The target is cold shock protein CspA from Alphaproteobacteria.

Target sequence: MATGTVKWFNRAKGYGFIEPEDGSKDAFVHISAVQNAGMETLDEGQKIQYDLVEGANGKSSAENIVDQGSGGDAPVAAPTEAPADDAGDGDDAVDAEEE

Starting antibody Fv, numbered sequentially along each chain: VH: QVQLQQSDAELVKPGASVKISCKASGYTFTSDFVHWAKQKPEQGLEWIGYIDPRNDETKYNEKFKGKATLTADKSSSTAYMQLNSLTSEDSAVYFCKRVFLDHWGQGTTLTVSS VL: DIQMTQSPASLSVSVGETVTITCRASENIDDDLAWYQQKQGKSPQLLVYAAWMLADGVPSRFSGSGSGTQYSLKINSLQSEDFGSYYCQHYNDDTYTFGGGTRLEIK

Modelled complex:
């Protein structure tokens, strides 16, 4: 099984591309493979495992997709600085954590 | 496995309406757009429009706006195309299909006979 | 709307020959192009998508090429089962226009 990150996927076109973790050529992913994995679509930046199936012309497509969850794209939630206004009693602790 | 089964051939009079069905099986109906195409022997294939069964969003080729109406029934996994105000120019084979998969319906022949 | 011009309209060739069919788009379609084969009385079958990706089960004697506005389908060493009609279709900018078709006949 290979691991990669969804580069883009378009439901209206019915396909997209995965950027493999190992730096090899982008892999096509067909909507049927997404459906077989129990998903309706793939999101840009989504991390997945998959089998590479080599087609004619040496092009590869992804099959047997497994969602590994978020690919770690930073601002799915904005990094909130927790207000570290520690209004705790009696201590002049650090009043704010800037993040 | 994947199948798109279309309704039987129709013979209708000018001015009537017809509703062609496309029953999907072997995949999750709401995961793919359903496209419709028209084929006359002399003119080749024409794209009519699509429907997204998930939310009933449609898009039409401008040539077919007012002529075709696309709907979908999630409970029966069936897409429909209604053709209105039929004329002899509407006589053709009509296909449903999934986008970029080779799962075309078998075609429905419509004959509009005056 | 993006126009598709497919040529030739018909072609008469012998088994074993190499054939090239072309489609020209009126504007850039960014490789959003498919090729279909249709045997008489049958539904079309996908041969190529994304301009050059061969669909599952399609023999390697078929290949797609091109970019921008000009695309081709090549069939090397024609077999008897390759005779029929061929269509391109673009799917750029959420419109889905077919080319006019090419009838490939045995000489």
């Amino acid at each position: 099984m290979a691991t990669g990150t969804v580069k883009w996927f378009n439901r209206a076109k019915g396909y997209g591309f995965i950027e493999p973790e190992d730096g090899s050529k982008d892999a096509f992913v067909h909507i049927s493979a997404v459906q077989n994995a129990g998903m309706e679509t793939l999101d840009e930046g989504q991390k997945i495992q998959y089998d590479l199936v080599e087609g004619a012309n040496g092009k590869s497509s992804a099959e047997n997709i497994v969602d590994q969850g978020s690919g770690g794209d930073a601002p799915v939630a904005a990094p909130t600085e927790a207000p570290a206004d520690d209004a705790g009693d009696g201590d002049d602790a650090v009043d704010a954590e800037e993040e | 496995q994947v199948q798109l089964q279309q309704s039987d051939a129709e013979l209708v009079k000018p001015g009537a309406s017809v509703k062609i069905s496309c029953k999907a099986s072997g995949y999750t109906f709401t995961s793919d757009f359903v496209h419709w195409a028209k084929q006359k022997p002399e003119q080749g294939l024409e794209w009519i429009g699509y429907i997204d069964p998930r939310n009933d969003e449609t898009k039409y080729n401008e040539k077919f706006k007012g002529k075709a109406t696309l709907t979908a029934d999630k409970s029966s996994s069936t897409a429909y195309m209604q053709l209105n105000s039929l004329t002899s120019e509407d006589s053709a084979v009509y296909f449903c299909k999934r986008v970029f998969l080779d799962h075309w319906g078998q075609g429905t022949t419509l004959t509009v006979s005056s | 709307d993006i126009q598709m011009t497919q040529s030739p309209a018909s072609l008469s060739v012998s088994v074993g020959e190499t054939v090239t069919i072309t489609c020209r788009a009126s504007e850039n379609i960014d490789d959003d192009l498919a090729w279909y084969q249709q045997k008489q009385g049958k539904s079309p079958q996908l041969l190529v998508y994304a301009a050059w990706m061969l669909a599952d089960g399609v023999p390697s004697r078929f290949s797609g090429s091109g970019s921008g506005t000009q695309y081709s389908l090549k069939i090397n060493s024609l077999q008897s089962e390759d005779f029929g009609s061929y269509y391109c279709q673009h799917y750029n900018d959420d419109t889905y226009t077919f080319g006019g078709g090419t009838r490939l006949e045995i000489k």

All structures and binding outcomes here were computed by a model, not measured.

The first step, heavy-chain Ser31Leu + light-chain Tyr91Lys, left predicted binding about the same, so the starting design remained the reference. The serine had hydrogen-bonded to target Arg11 and Gln35, which leucine only grazed in a different pose. Lysine still lay against target Lys13 and Tyr15, but traded tyrosine's hydrogen bond to Tyr15 for backbone hydrogen bonding with Lys13.

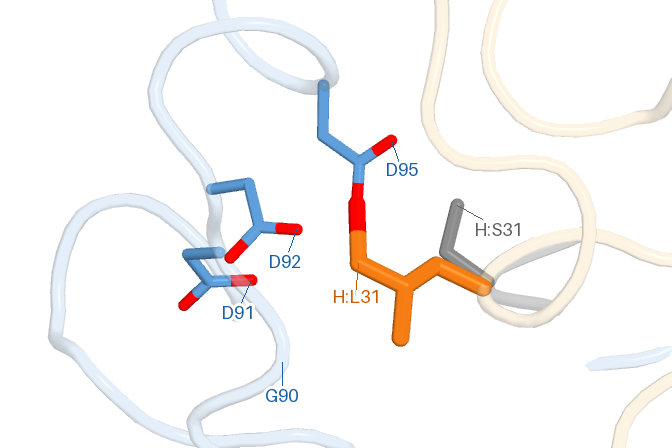
Heavy-chain Ser31Leu near target Asp91, Asp92 and Asp95, with the old binder overlaid on the new pose (old side chain gray, new orange, target blue). Dashes in these pictures mark polar contacts in a single prediction; a bond that most other predictions lack is treated as absent in the text.

Heavy-chain Thr30Arg + Val99Asp was predicted to destabilize the complex and was dropped. Thr30, in CDR-H1, had made a backbone hydrogen bond to target Arg11, while Val99, in CDR-H3, rested against target Lys13. The variant could not be placed reliably, leaving the cause unclear.

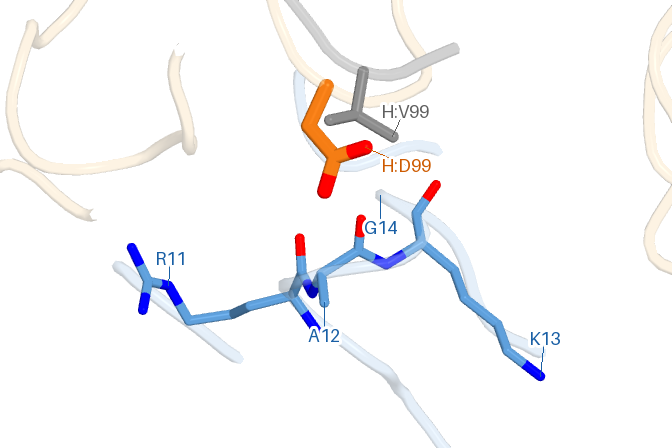
Heavy-chain Val99Asp overlaid on the earlier pose, beside target Arg11 through Gly14.

Light-chain Asp31Asn made no real difference in silico and was not kept. This CDR-L1 aspartate had no consistent partner and asparagine merely brushed target Tyr15, suggesting that the charge mattered little.

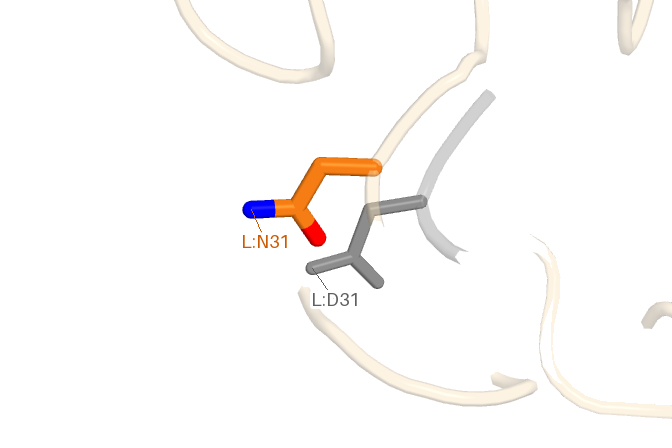
Light-chain Asp31Asn, with no target residue near enough to draw.

With heavy-chain Phe100Ala + light-chain Met53Phe, predicted binding held level and the reference stayed. Alanine gave up the ring's packing against target Lys13 and Tyr15, and CDR-H1 lost packing against target Ile31 and Gln35 as the pose shifted. In CDR-L2, phenylalanine kept methionine's partners, target Phe28 and Lys59. The contacts do not explain why the losses were tolerated.

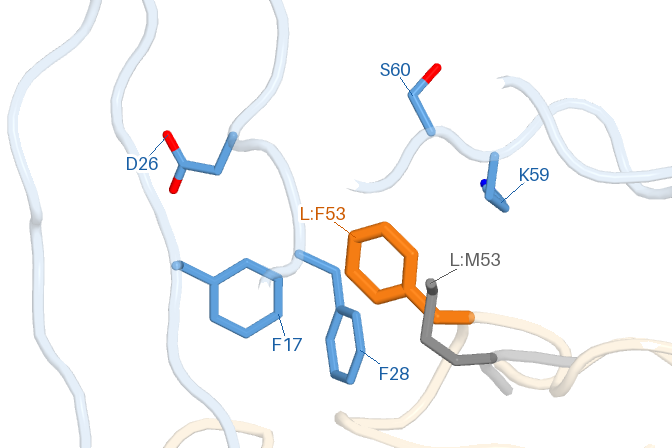
Light-chain Met53Phe among target Phe17, Phe28 and Lys59.

Light-chain Met53Phe + Tyr91Asn brought neither a predicted gain nor a loss, and was set aside. Phenylalanine again met target Phe28 and Lys59. Asparagine, in CDR-L3, stopped packing against target Tyr15 but still hydrogen-bonded to it, and added a backbone hydrogen bond to target Lys13. The heavy chain gained contact with target Ala12 while loosening around Ile31 and Gln35, perhaps an even trade.

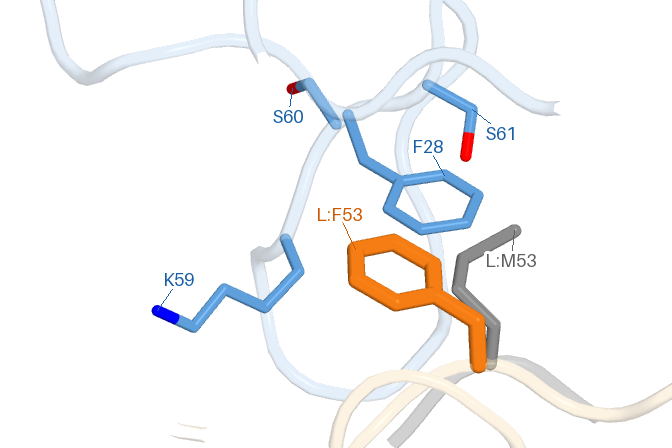
Light-chain Met53Phe near target Phe28 and Lys59, with the old binder overlaid on the new pose.

Light-chain Tyr91Phe roughly matched the reference in silico and did not replace it. Removing the hydroxyl cost the hydrogen bond to target Tyr15, but the ring stayed against target Lys13 and Tyr15. New interactions, including a salt bridge from light-chain Asp31 to target Lys59, may have compensated.

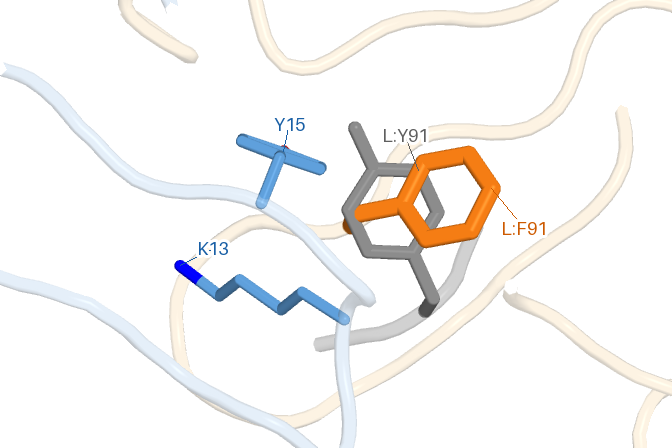
Light-chain Tyr91Phe beside target Lys13 and Tyr15.

Heavy-chain Leu101Ser + light-chain Tyr96Arg was predicted to stabilize the complex and became the reference. Serine gave up leucine's contact with target His30, and arginine, like tyrosine, only skimmed target Ala12, so local contacts do not explain the gain. The pose changed, however: heavy-chain Phe100 now lay against target Arg11, Gly14 and Ile31, and light-chain Tyr49 reached target Tyr15 and His30 as well as Phe28. That arrangement may have fitted better, though neither edit can be credited alone.

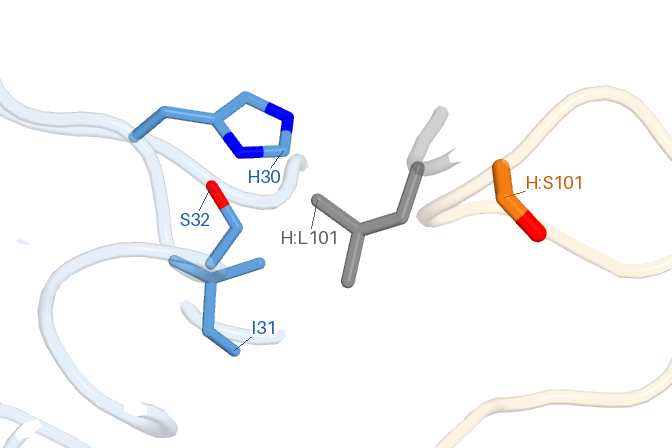
Heavy-chain Leu101Ser near target His30, Ile31 and Ser32.

On this new background, light-chain Asp32Arg was a poorer predicted binder and was discarded. The CDR-L1 aspartate had formed a salt bridge with target Lys13 and a hydrogen bond to target Tyr15. No dependable pose emerged for the variant, but a positive charge facing that lysine plausibly turned attraction into repulsion.

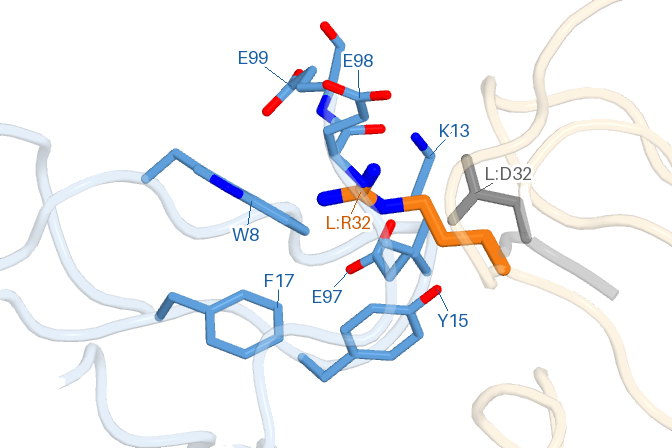
Light-chain Asp32Arg overlaid on the earlier pose, near target Trp8, Lys13 and Tyr15.

Heavy-chain Thr30Glu + light-chain Tyr49Ser underperformed in silico, leaving the reference in place. Glutamate gained a backbone hydrogen bond to target Arg11. But where the framework tyrosine had spanned target Tyr15, Phe28 and His30, serine hardly reached His30, and light-chain Ala50 and Tyr91 also lost hold of Tyr15. Uncovering this aromatic patch probably contributed.

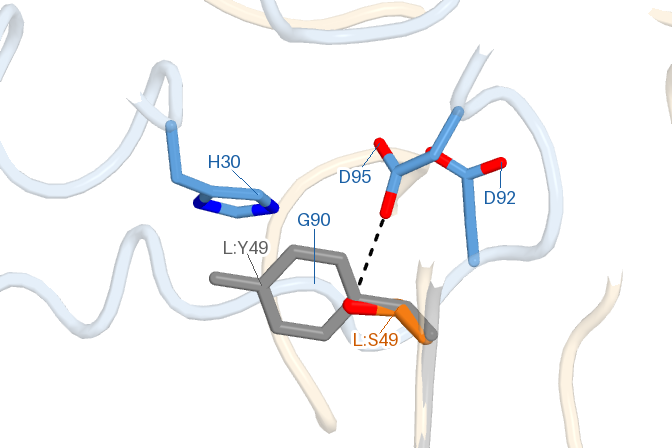
Light-chain Tyr49Ser near target His30, with the old binder overlaid on the new pose.

The next step, light-chain Asp32Glu + Tyr91Ile, gave a predicted loss and was not retained. In a different pose, glutamate preserved the salt bridge to target Lys13 but not the hydrogen bond to target Tyr15. Isoleucine made no lasting contact where tyrosine had engaged both residues. Either edit could have been responsible.

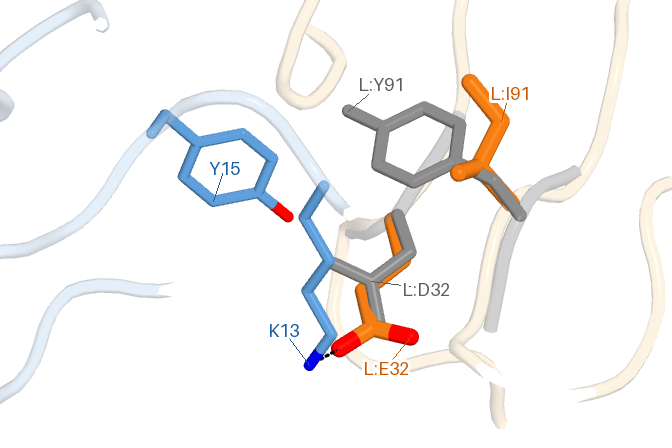
Light-chain Asp32Glu + Tyr91Ile beside target Lys13 and Tyr15, with the old binder overlaid on the new pose.

Heavy-chain Phe33His + light-chain Asp31Asn was predicted to destabilize the complex and went no further. The CDR-H1 phenylalanine had covered target Arg11 and Ala12, whereas the smaller, more polar histidine kept only Ala12, although its neighbors regained backbone hydrogen bonds to Arg11. Since the light-chain edit had been neutral in the starting design, histidine was the likelier cause.

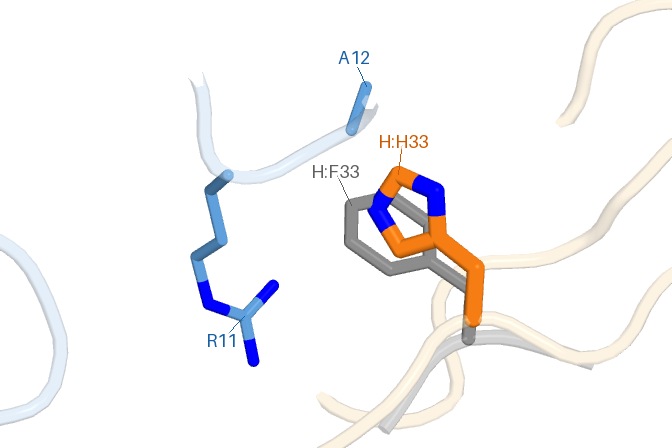
Heavy-chain Phe33His beside target Arg11 and Ala12.

Heavy-chain Asp32Ser + light-chain Asp32Ile produced a poorer predicted binder, and the reference stood. The heavy-chain aspartate had no regular target partner, while the light-chain one paired with target Lys13. Isoleucine cannot form that salt bridge, a plausible explanation, though the variant's pose was too uncertain to confirm it.

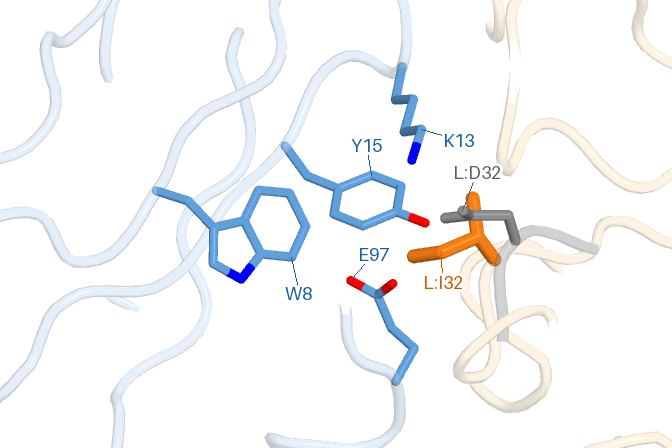
Light-chain Asp32Ile overlaid on the earlier pose, near target Trp8, Lys13 and Tyr15.

After heavy-chain Phe100Gln + light-chain Asp31Ser, predicted binding was essentially unchanged, and neither edit was kept. Glutamine stayed against target Ile31 and added a hydrogen bond to target Gln35, possibly offsetting lost packing against target Arg11 and Gly14. Serine, like aspartate, remained at the fringe of target Tyr15.

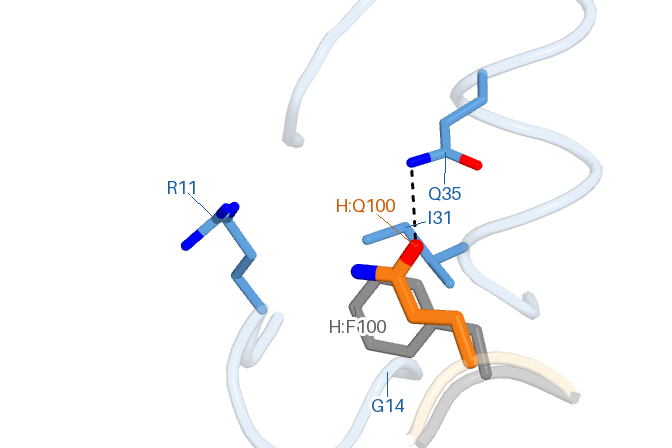
Heavy-chain Phe100Gln among target Arg11, Gly14, Ile31 and Gln35.

Heavy-chain Arg54Tyr + Phe100Ala underperformed in silico and was dropped. In CDR-H2, the arginine had formed a salt bridge with target Glu40 despite sitting near the like charge of target Arg11; tyrosine engaged neither. Alanine left only glancing contacts around target Ile31. It had been tolerated before the pose changed, but here either loss could have mattered.

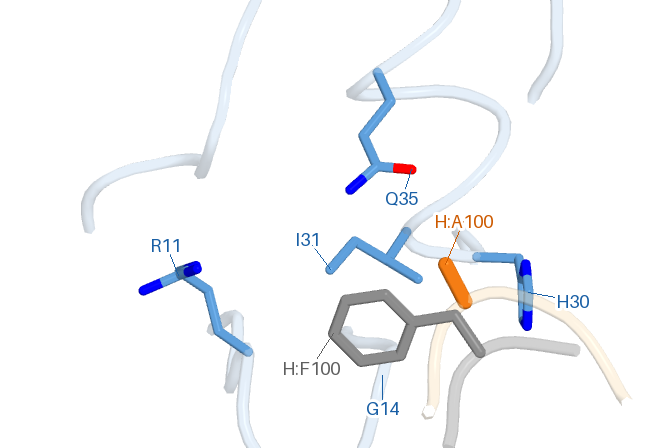
Heavy-chain Phe100Ala among target Arg11, Gly14, His30 and Ile31.

For light-chain Asp32Glu + Trp52Tyr, the result was a predicted loss, so the reference held. Glutamate again kept the salt bridge to target Lys13 without the hydrogen bond to target Tyr15. In CDR-L2, tryptophan had leaned on target Lys59 and made a backbone hydrogen bond to target Asn57, whereas tyrosine only grazed target Phe17.

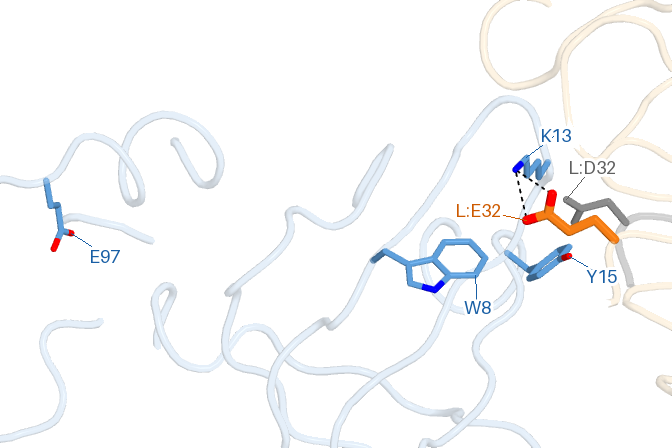
Light-chain Asp32Glu near target Trp8, Lys13 and Tyr15.

Heavy-chain Arg54Glu + light-chain Tyr49Asn was a poorer predicted binder and was set aside. The charge reversal removed the salt bridge to target Glu40. Asparagine hydrogen-bonded to target His30 in a different pose, but no longer covered target Tyr15 and Phe28. Both changes may have hurt.

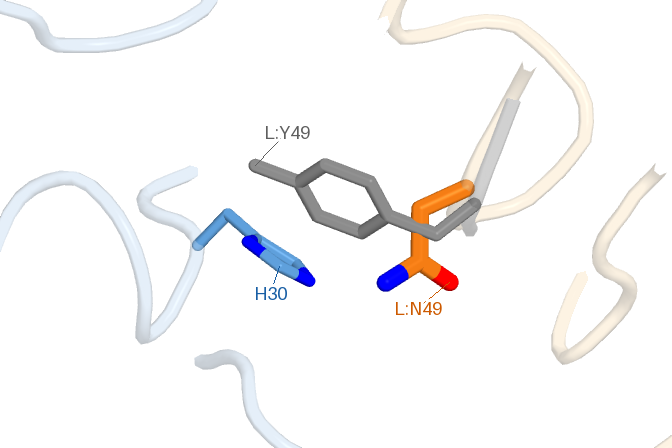
Light-chain Tyr49Asn beside target His30, with the old binder overlaid on the new pose.

Light-chain Trp52Tyr alone outperformed the reference in silico and took its place. Tyrosine preserved the backbone hydrogen bond to target Asn57 and the packing against target Lys59, while a shift brought light-chain Leu54 against Asn57. The smaller ring may have let the loop settle closer. This also pointed to light-chain Asp32Glu as the liability when the two edits were paired.

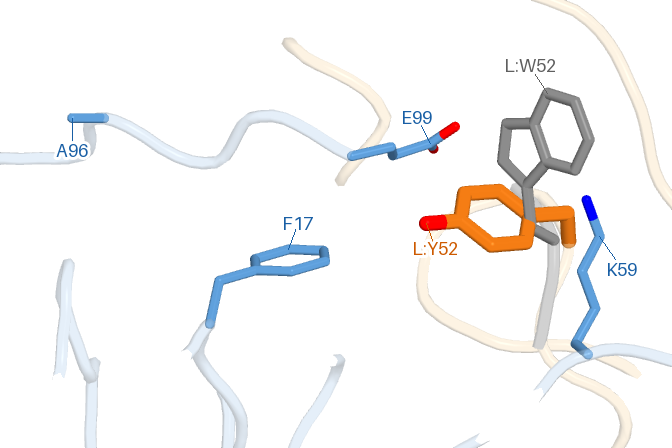
Light-chain Trp52Tyr near target Phe17 and Lys59.

Heavy-chain Asp52Gln + Phe100Tyr delivered a large predicted gain and was carried forward. In CDR-H2, glutamine replaced the salt bridge to target Arg11 with a hydrogen bond. Tyrosine kept the ring's packing against target Arg11, Gly14 and Ile31 and hydrogen-bonded to the backbone of Arg11, while a backbone hydrogen bond to target His30 disappeared. The pair may have fitted better around Arg11, but their separate contributions are unknown.

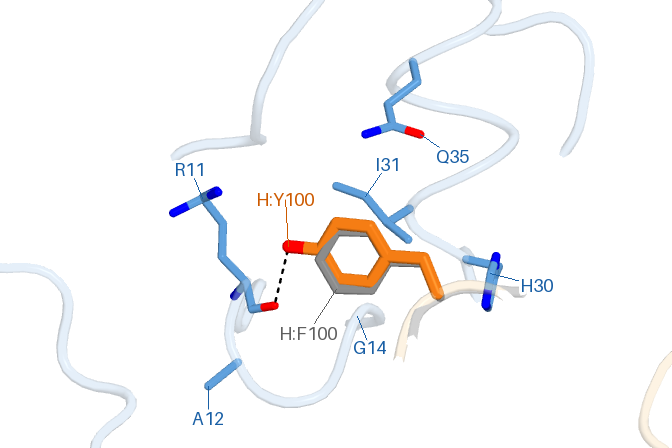
Heavy-chain Phe100Tyr among target Arg11, Gly14, His30 and Ile31.

That step produced the best design, a far better predicted binder than the start, with a confidently modelled interface. It carried heavy-chain Asp52Gln + Phe100Tyr + Leu101Ser and light-chain Trp52Tyr + Tyr96Arg.

Final sequence: VH: QVQLQQSDAELVKPGASVKISCKASGYTFTSDFVHWAKQKPEQGLEWIGYIQPRNDETKYNEKFKGKATLTADKSSSTAYMQLNSLTSEDSAVYFCKRVYSDHWGQGTTLTVSS VL: DIQMTQSPASLSVSVGETVTITCRASENIDDDLAWYQQKQGKSPQLLVYAAYMLADGVPSRFSGSGSGTQYSLKINSLQSEDFGSYYCQHYNDDTRTFGGGTRLEIK

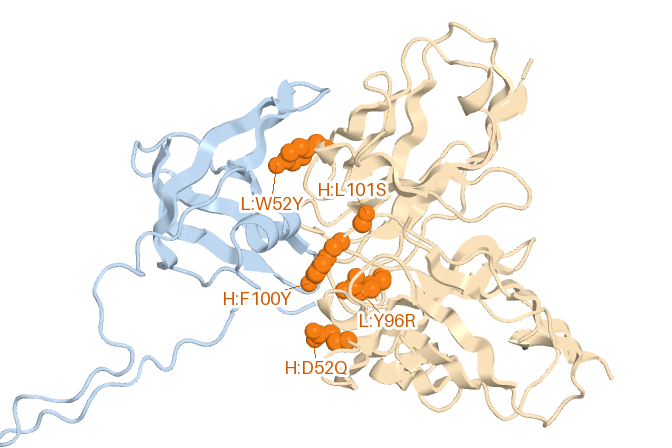
The final complex, with the target pale blue, the binder pale orange and side chains that differ from the start as orange spheres.

For this target, the predictions favor a binder that grips the Arg11 to Lys13 loop and covers the aromatic patch of Tyr15, Phe28 and His30. On the heavy chain, that means rings at Phe33 and Tyr100 against target Arg11, hydrogen bonding to it from Gln52 and Tyr100, and a positive Arg54 facing target Glu40. Heavy-chain Ser101 and light-chain Arg96 were favored as a pair, perhaps through the pose.

On the light chain, the predictions favor a short acidic side chain at position 32 for target Lys13, a broad ring at 49 for the aromatic patch, and tyrosine over tryptophan at 52 beside target Lys59. In the starting design, position 53 accepted either methionine or phenylalanine, and 91 tolerated side chains that still reached target Lys13 and Tyr15. The changes to avoid are lengthening, neutralizing or reversing the charge of light-chain Asp32, shrinking light-chain Tyr49, and replacing heavy-chain Phe33 or Arg54, though most of that evidence came from paired edits.